# Side-chain edits in a nanobody designed against FliW

The target is the flagellar assembly protein FliW.

Target sequence: MSAIRFVSPPPGLEPLADFELSPVDGAAGLFTLASAERPEIRLFTLDAERHLPGYSPELPDDRAVELGIETADQAQLLVVVTPSLQGSTVNLLAPVIVNRLTGAALQLVLDDDAFPVRAELAALAGA

Starting nanobody, numbered sequentially rather than by an antibody scheme: EVQLVESGGGVVQPGGSLRLSCVASRISLSGMLMAWYRQTPGNQRDWLATIDFFDRKNYADSVKGRFTVSRDNAKNTVYLQMNSLRPEDTALYYCRDGFFDYWGQGTLVTVSS

Predicted starting complex, target first:
Amino acid sequence: MSAIRFVSPPPGLEPLADFELSPVDGAAGLFTLASAERPEIRLFTLDAERHLPGYSPELPDDRAVELGIETADQAQLLVVVTPSLQGSTVNLLAPVIVNRLTGAALQLVLDDDAFPVRAELAALAGA
Amino acid sequence: EVQLVESGGGVVQPGGSLRLSCVASRISLSGMLMAWYRQTPGNQRDWLATIDFFDRKNYADSVKGRFTVSRDNAKNTVYLQMNSLRPEDTALYYCRDGFFDYWGQGTLVTVSS
């Protein structure tokens, strides 16, 4: 588990900025992201580098500076998973970017409308 | 309501094999995170194996190489193939959905001569 501090609260979760990123047993690259202040507020997140190799959104330079990211390997790219009994989805429009060295994070809403907010998780398998 | 029902437990000699099944209703296992756990009396449930939504499989060191998890989406069923069973594998075995934390009732496996 690692401490995550959002430089600004994720949209919809104001004023929560302090989170803990914890691995899920037996599911490499899947994490819970839980509020330190309100632990009942938790999200599932998926490491895009491990699981979504074709997903490489641009990190704008000003956001990289805000996070203290100097090289691409310092950035961890997470996408939020929404579980569903009929099929889970991931939000590809608004990834979470984490500085691997410091835990500084933000949720970045991408400018490109081609990124779906609700991509079916099962459909992303096998590319 | 969602149900997970384990079956296939029983008594087997050391070195033997068993195949456990976990049948789900009112939840689609396609694209779901499913796991097997086991529990002995007085202890916490121990994680054994996970099959994720991309059909990637991971195992606890204690069972790696002997147990295999798999999924049949057409039957909405997850399996645990257990080979080379040892007396220390004696336990109540549970399947679990990792997103919503539904659990089955468990199926008993006893490994003894």

All structures described here are computed models, and all binding outcomes are predictions drawn from them, not measurements.

(1) The first variant applies G31S/G98L/F99L to the starting design. Both binder glycines only graze the target, whereas F99, in CDR3, rests against target L30, F44, V81 and P83. The edits are predicted to be tolerated without gain, so the starting design remains the current lead. L99 keeps only target F44 and P83, while L98 reaches target V24 and binder L33 meets target L30. This added packing may offset the loss of the ring.

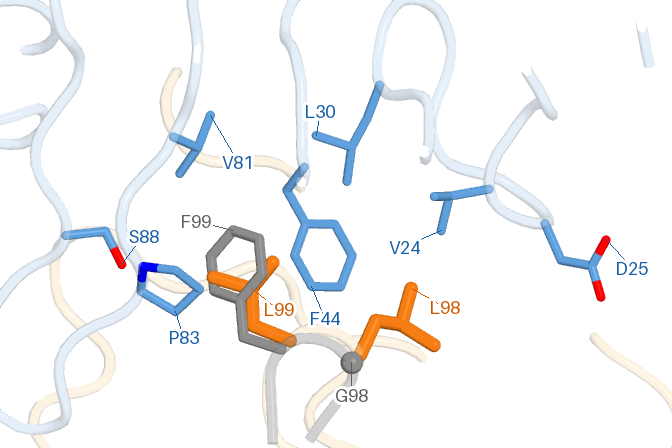
Edits F99L and G98L near target V24, L30, F44 and P83, with old side chains in gray, new ones in orange and target residues in blue. Dashes in these pictures mark polar contacts in a single prediction; the text follows the consensus of the predictions, so the two can differ.

(2) S28M/L33S/F53Y alters CDR1 and CDR2. Binder S28 shares a backbone hydrogen bond with target L85, L33 touches target A27, and F53 lies against target L30, L46 and L121. The predicted effect is strongly negative, and the model finds no reliable binding arrangement. Introducing hydroxyl groups against a nonpolar surface is a plausible cause, although the edits cannot be separated.

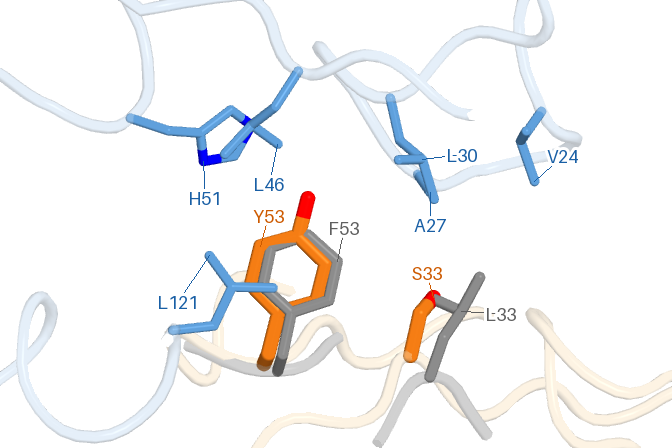
Edits F53Y and L33S beside target A27, L30, L46 and L121.

(3) D52E/R56H/F99I replaces binder D52, which brushes target H51, R56, which hydrogen-bonds to and packs against that histidine, and F99, in the hydrophobic patch around target F44. The calculation heavily disfavors the variant and cannot place it with confidence. A β-branched isoleucine may fit the patch poorly, but either CDR2 edit could also contribute.

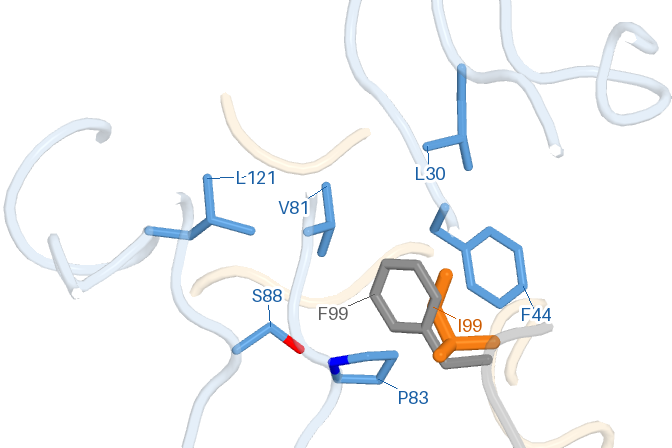
Edit F99I among target L30, F44, V81 and P83.

(4) In M32E/F100L, the outgoing CDR1 methionine scarcely reaches target S84, and the CDR3 phenylalanine covers the target loop P83–L85. The predicted effect is positive, and the variant becomes the current lead. E32 lies near target S84 and S88, L100 retains P83 and S84, and binder F99 gains S88, while binder V2 and S28 release target L85. Glutamate may suit these polar serines better than methionine does, though neither edit can be credited alone.

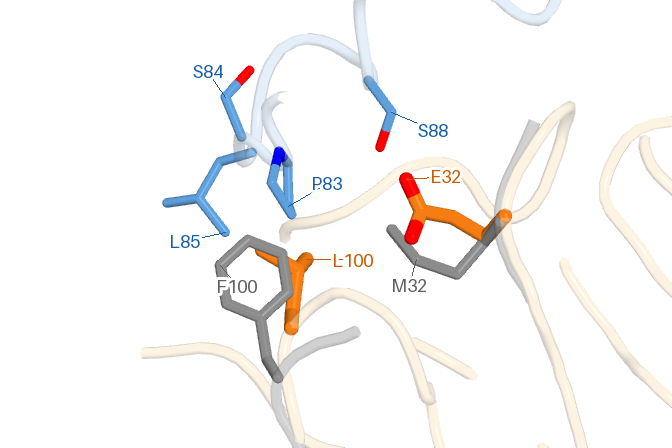
Edits F100L and M32E along target P83, S84, L85 and S88.

(5) F99L/L100F exchanges two CDR3 neighbors: F99, which spans target L30, F44, V81, P83, S88 and L121, and L100, which sits on target P83 and S84. The exchange is expected to hurt and is not kept. Binder F100 and V2 recover target L85, but L99 holds only F44 and P83. Extra contact with the loop apparently cannot replace a well-filled hydrophobic patch.

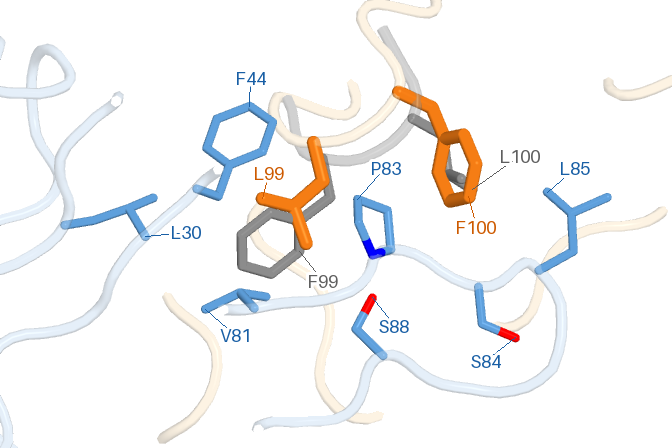
Edits F99L and L100F near target F44, V81, P83 and L85.

(6) F54W/N58L acts on CDR2, where F54 contacts the target's helical residues H51, L121, L124 and A125, and N58 hydrogen-bonds to the backbone of target G26. The pair is disfavored by the calculation. W54 loses target L121, and L58 still touches G26 but has no polar side chain to bond with it. Backbone hydrogen bonds gained by binder E32 and T50 do not compensate, perhaps because tryptophan is too bulky for this site.

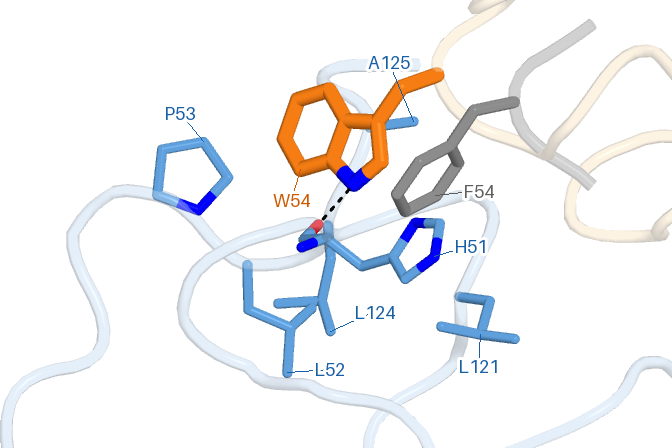
Edit F54W beside target H51, L121, L124 and A125.

(7) E32Y/T50L/F54V changes binder E32, close to target S84 and S88, T50, hydrogen-bonded to the backbone of target D25, and F54, on the target helices. It is predicted to be severely damaging, and no dependable complex emerges. Leucine lacks the threonine hydroxyl and valine has less reach than phenylalanine, so CDR2 may lose polar and nonpolar support together.

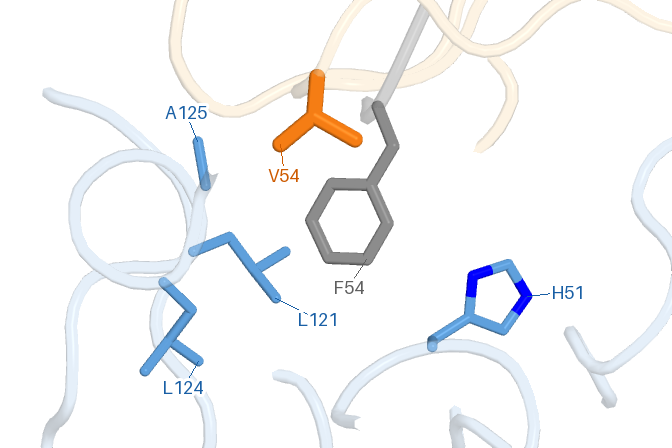
Edit F54V facing target H51, L121, L124 and A125.

(8) R56W/Y102P replaces the binder arginine that hydrogen-bonds to target H51 and a CDR3 tyrosine that skims target L85. The predicted effect is strongly negative. W56 leans on target R50, P102 has no stable partner, and binder L100 leaves target P83 and S84, although binder D101 gains a salt bridge with target R42. Proline may distort CDR3, but a cost from the tryptophan cannot be excluded.

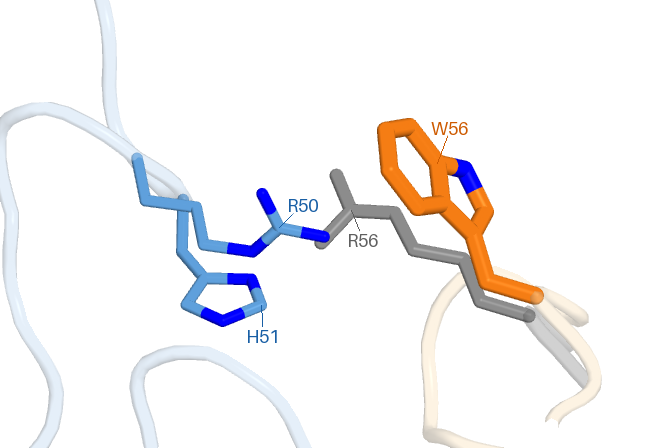
Edit R56W next to target R50 and H51.

(9) F53Y/F54H/F99Y makes three binder rings more polar. F53 contacts target L46, H51 and L121, F54 the target helices, and F99 the patch around target F44. The variant is expected to hurt greatly, and its placement on FliW is uncertain. Burying polar groups without hydrogen-bond partners is costly, which probably matters on these largely hydrophobic surfaces.

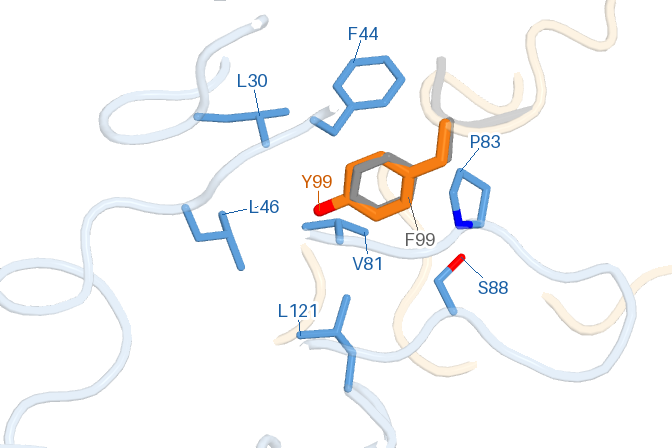
Edit F99Y among target L30, F44, V81 and L121.

(10) T50H/F54M/L100A involves three separate sites: binder T50 at target D25 and G26, F54 at the target helices, and L100 at target P83 and S84. The calculation strongly disfavors the combination and yields no trustworthy complex. Histidine may crowd the target backbone, and flexible methionine may substitute poorly for a flat ring.

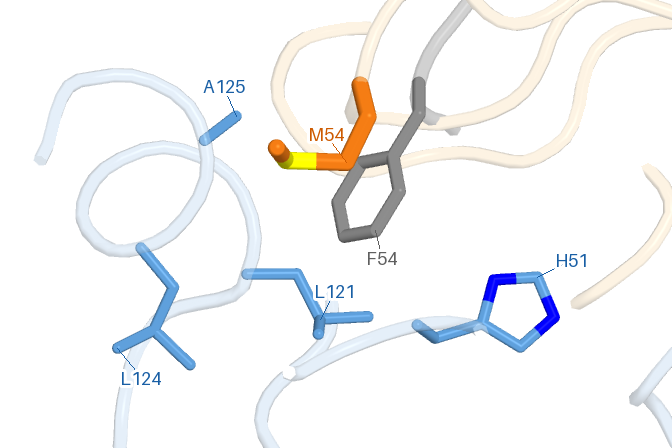
Edit F54M near target H51, L121, L124 and A125.

(11) In S28T/F53P/N58D, binder S28 starts without a steady partner, F53 touches target L46, H51 and L121, and N58 hydrogen-bonds to target G26. The variant is predicted to be advantageous and becomes the current lead. T28 remains free, P53 keeps only L121, and D58 touches G26 without the bond. Elsewhere, binder E32 bonds to the backbone of target S88, F54 gains target L46, and R56 packs against target H51. Since the edited residues themselves lose contacts, the benefit may be indirect, possibly through proline shaping CDR2 around F54.

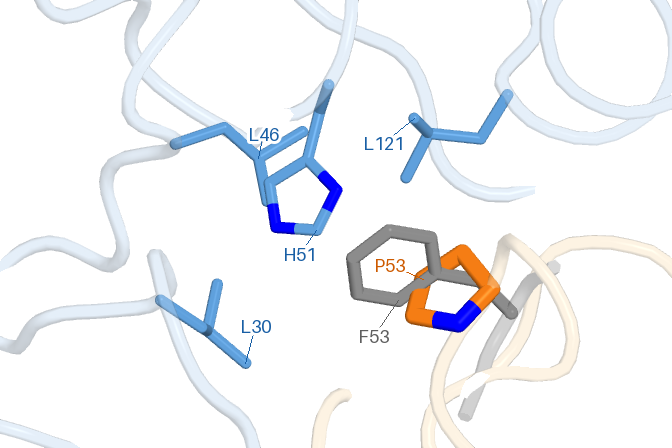
Edit F53P beside target L30, L46, H51 and L121.

(12) F54I/L100M/Y102D replaces binder F54, now against target L46, H51, L52, L121 and A125, together with L100 on the target loop P83–L85 and Y102 on target L85. The predicted effect is sharply negative, with no convincing bound arrangement. Isoleucine may fail to fill the space left by the ring, while aspartate would bring a charge next to a leucine.

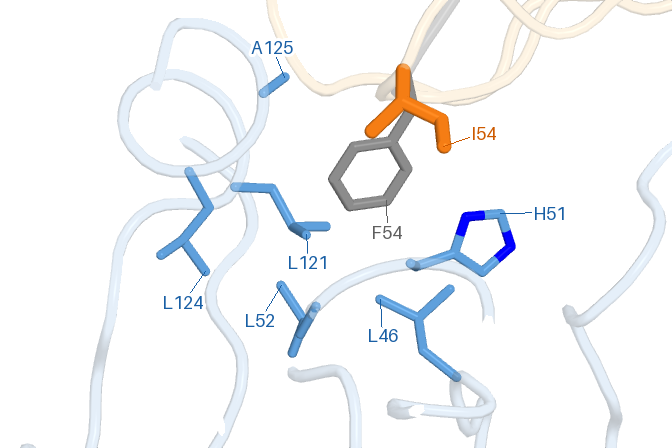
Edit F54I near target L46, H51, L121 and A125, with the variant superimposed on the earlier design's pose.

(13) R56E/G98L reverses the charge of binder R56, which bonds to target H51, and enlarges G98, which only grazes target F44. The calculation favors this variant, making it the current lead. E56 forms a salt bridge with target R50, and L98 lightly touches target V24 and F44, although some packing is lost, including that of binder F99 on target P83. Charge complementarity and added nonpolar bulk may both contribute, and their shares are unresolved.

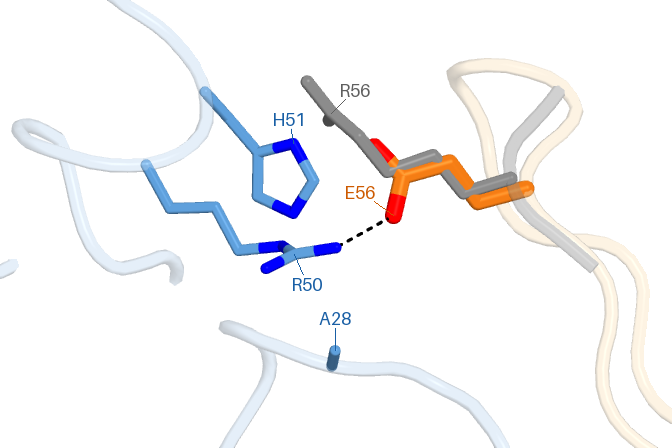
Edit R56E near target A28, R50 and H51.

(14) E32L/E56R replaces two binder glutamates: E32, hydrogen-bonded to the backbone and side chain of target S88, and E56, paired with target R50. The edits are predicted to be highly damaging. L32 cannot make those bonds, R56 bonds to the backbone of R50 but brings like charges together, and binder F54 loses target L46. Because earlier leads accommodate arginine at 56, the lost bonding to S88 may be the greater cost.

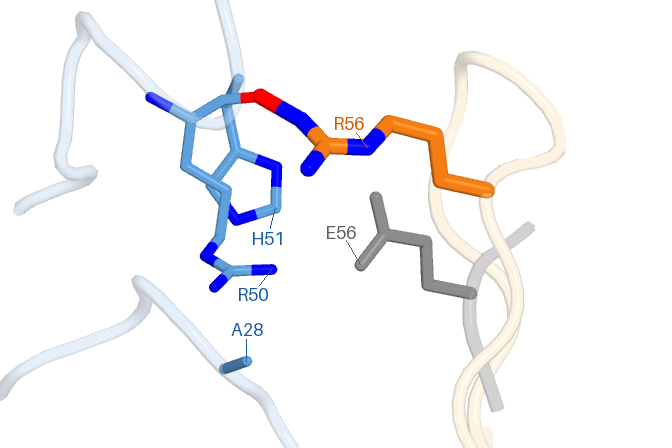
Edit E56R near target A28, R50 and H51.

(15) T50Q/F54L/F99Y changes binder T50, bonded to the backbone of target D25, F54, on target L46, H51 and A125, and F99, in the patch around target F44. It is expected to hurt badly, and the model cannot settle on a binding mode. The result resembles other variants that combine edits at these positions, suggesting close requirements for size and polarity.

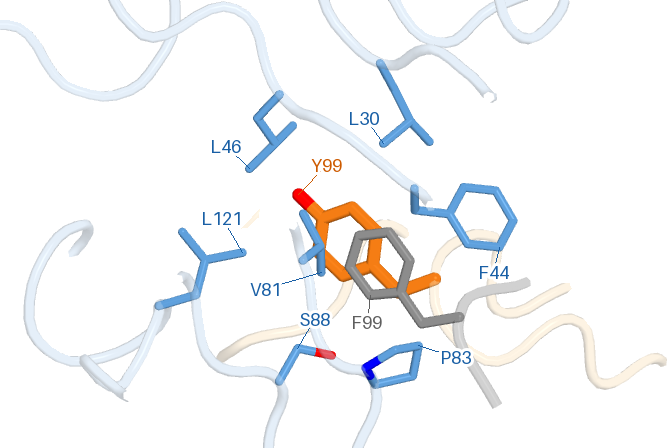
Edit F99Y surrounded by target L30, F44, V81, S88 and L121.

(16) E56S/K57T/D58N alters a stretch of CDR2 in which E56 pairs with target R50, K57 brushes target G26, and D58 rests on it. The predicted effect is neutral, and the current lead stands. S56 and T57 make no steady contact, N58 stays on G26, and binder T28 gains a backbone hydrogen bond with target L85. The salt bridge therefore appears dispensable in this setting.

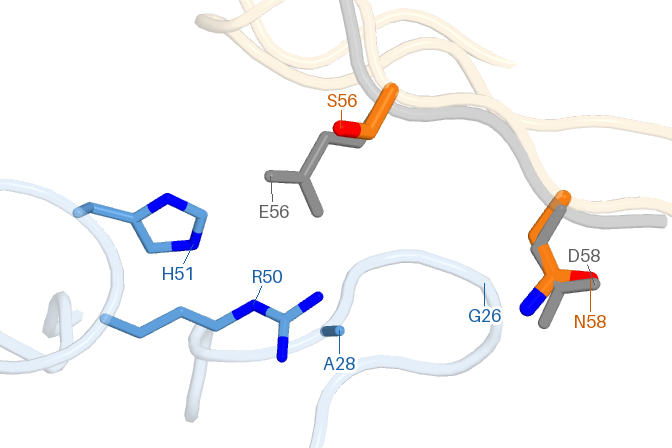
Edits D58N and E56S beside target G26, A28, R50 and H51.

(17) L98Y/F99A moves the aromatic ring one place along CDR3. Binder L98 lies at the edge of target V24 and F44, while F99 engages target L30, F44, V81, S88 and L121. The shift is strongly disfavored by the calculation. Y98 packs against V24 and F44, but A99 touches only target F44 and P83. A ring at 98 seemingly cannot cover the surface reached from 99.

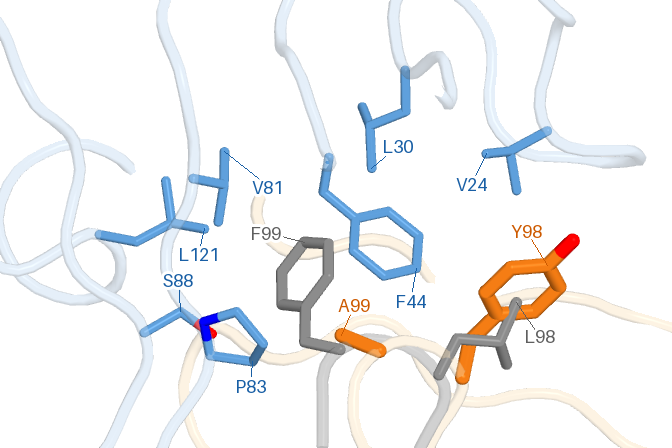
Edits F99A and L98Y among target V24, L30, F44 and V81.

(18) P53G/L100F replaces the CDR2 proline, in marginal contact with target L30, L121 and A125, and the CDR3 leucine on target P83–L85. The predicted effect is negative. F100 touches the same residues as leucine, G53 only grazes A125, and binder W47 and T50 lose contacts with the target's D25–G26 segment. Glycine may loosen CDR2, while the larger ring adds no new partner.

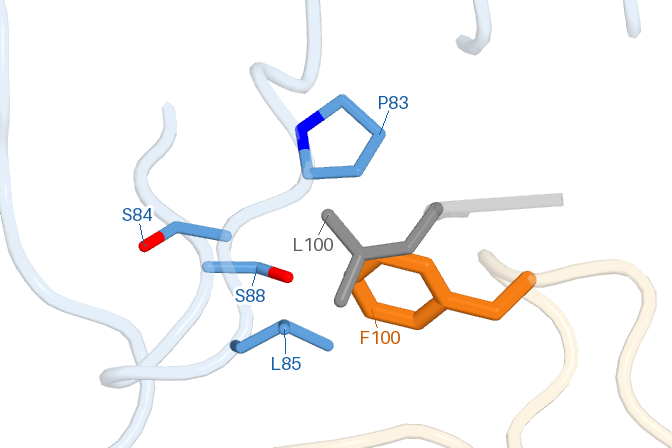
Edit L100F along target P83, S84, L85 and S88.

(19) E56R/D58N/L100S changes the binder residues that contact target R50, G26 and P83–L85, respectively. The variant is predicted to be tolerated but does not displace the current lead. R56 hydrogen-bonds to target H51, N58 stays on G26, S100 scarcely meets the loop, and binder T28 gains a backbone bond with target L85. Position 100 thus seems not to need bulk, and the tolerance of R56 points toward E32L as the main liability in variant 14.

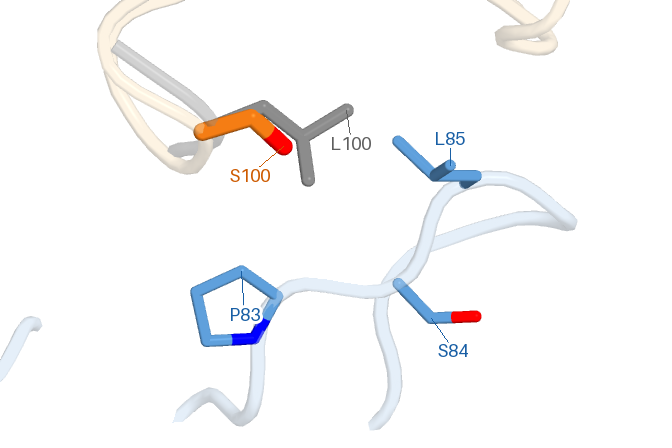
Edit L100S beside target P83, S84 and L85.

The best design overall is variant 13, which carries S28T/M32E/F53P/R56E/N58D/G98L/F100L. The calculation favors it over the starting design by a wide margin and models its interface with confidence.

Final sequence: EVQLVESGGGVVQPGGSLRLSCVASRITLSGELMAWYRQTPGNQRDWLATIDPFDEKDYADSVKGRFTVSRDNAKNTVYLQMNSLRPEDTALYYCRDLFLDYWGQGTLVTVSS

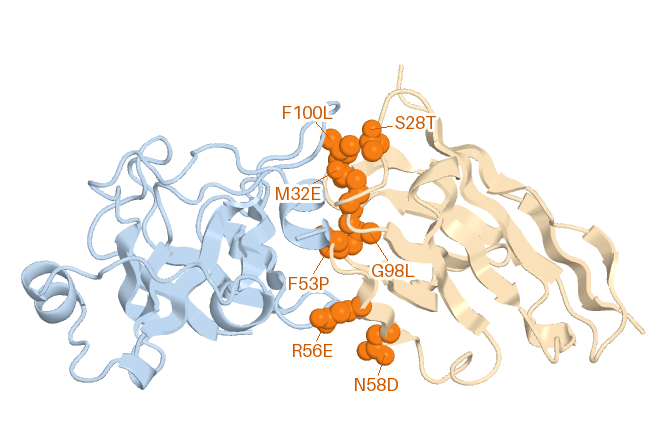
The final complex, with the target in pale blue, the binder in pale orange and side chains that differ from the start as orange spheres.

The predictions favor a binder built around two phenylalanines. F99 covers the hydrophobic patch of target L30, F44, V81 and L121, and F54 lies against target L46, H51 and A125. Every variant that replaces F54 fares worse, as does every one that replaces F99, except when leucine at 99 comes with G31S/G98L. Since all these edits occur in combinations, the case rests on the recurring pattern.

Around this core, the predictions favor glutamate at binder position 32, bonding to target S88, and a small hydroxyl-bearing threonine at 50, against the backbone of target D25 and G26. Proline at binder position 53 and leucine at 98 and 100 belong to favored combinations. Binder positions 56, 58 and 100 allow some latitude: E56 complements target R50, yet variants with serine or arginine there are tolerated, as are those with asparagine at 58 or serine at 100.

The binder edits to avoid, by the same predictions, are smaller, bulkier or more polar replacements for F54 and F99, larger side chains at 50, and leucine or tyrosine at 32. On thinner evidence, glycine or tyrosine at 53, a return to phenylalanine at 100, and proline or aspartate at 102 are also disfavored.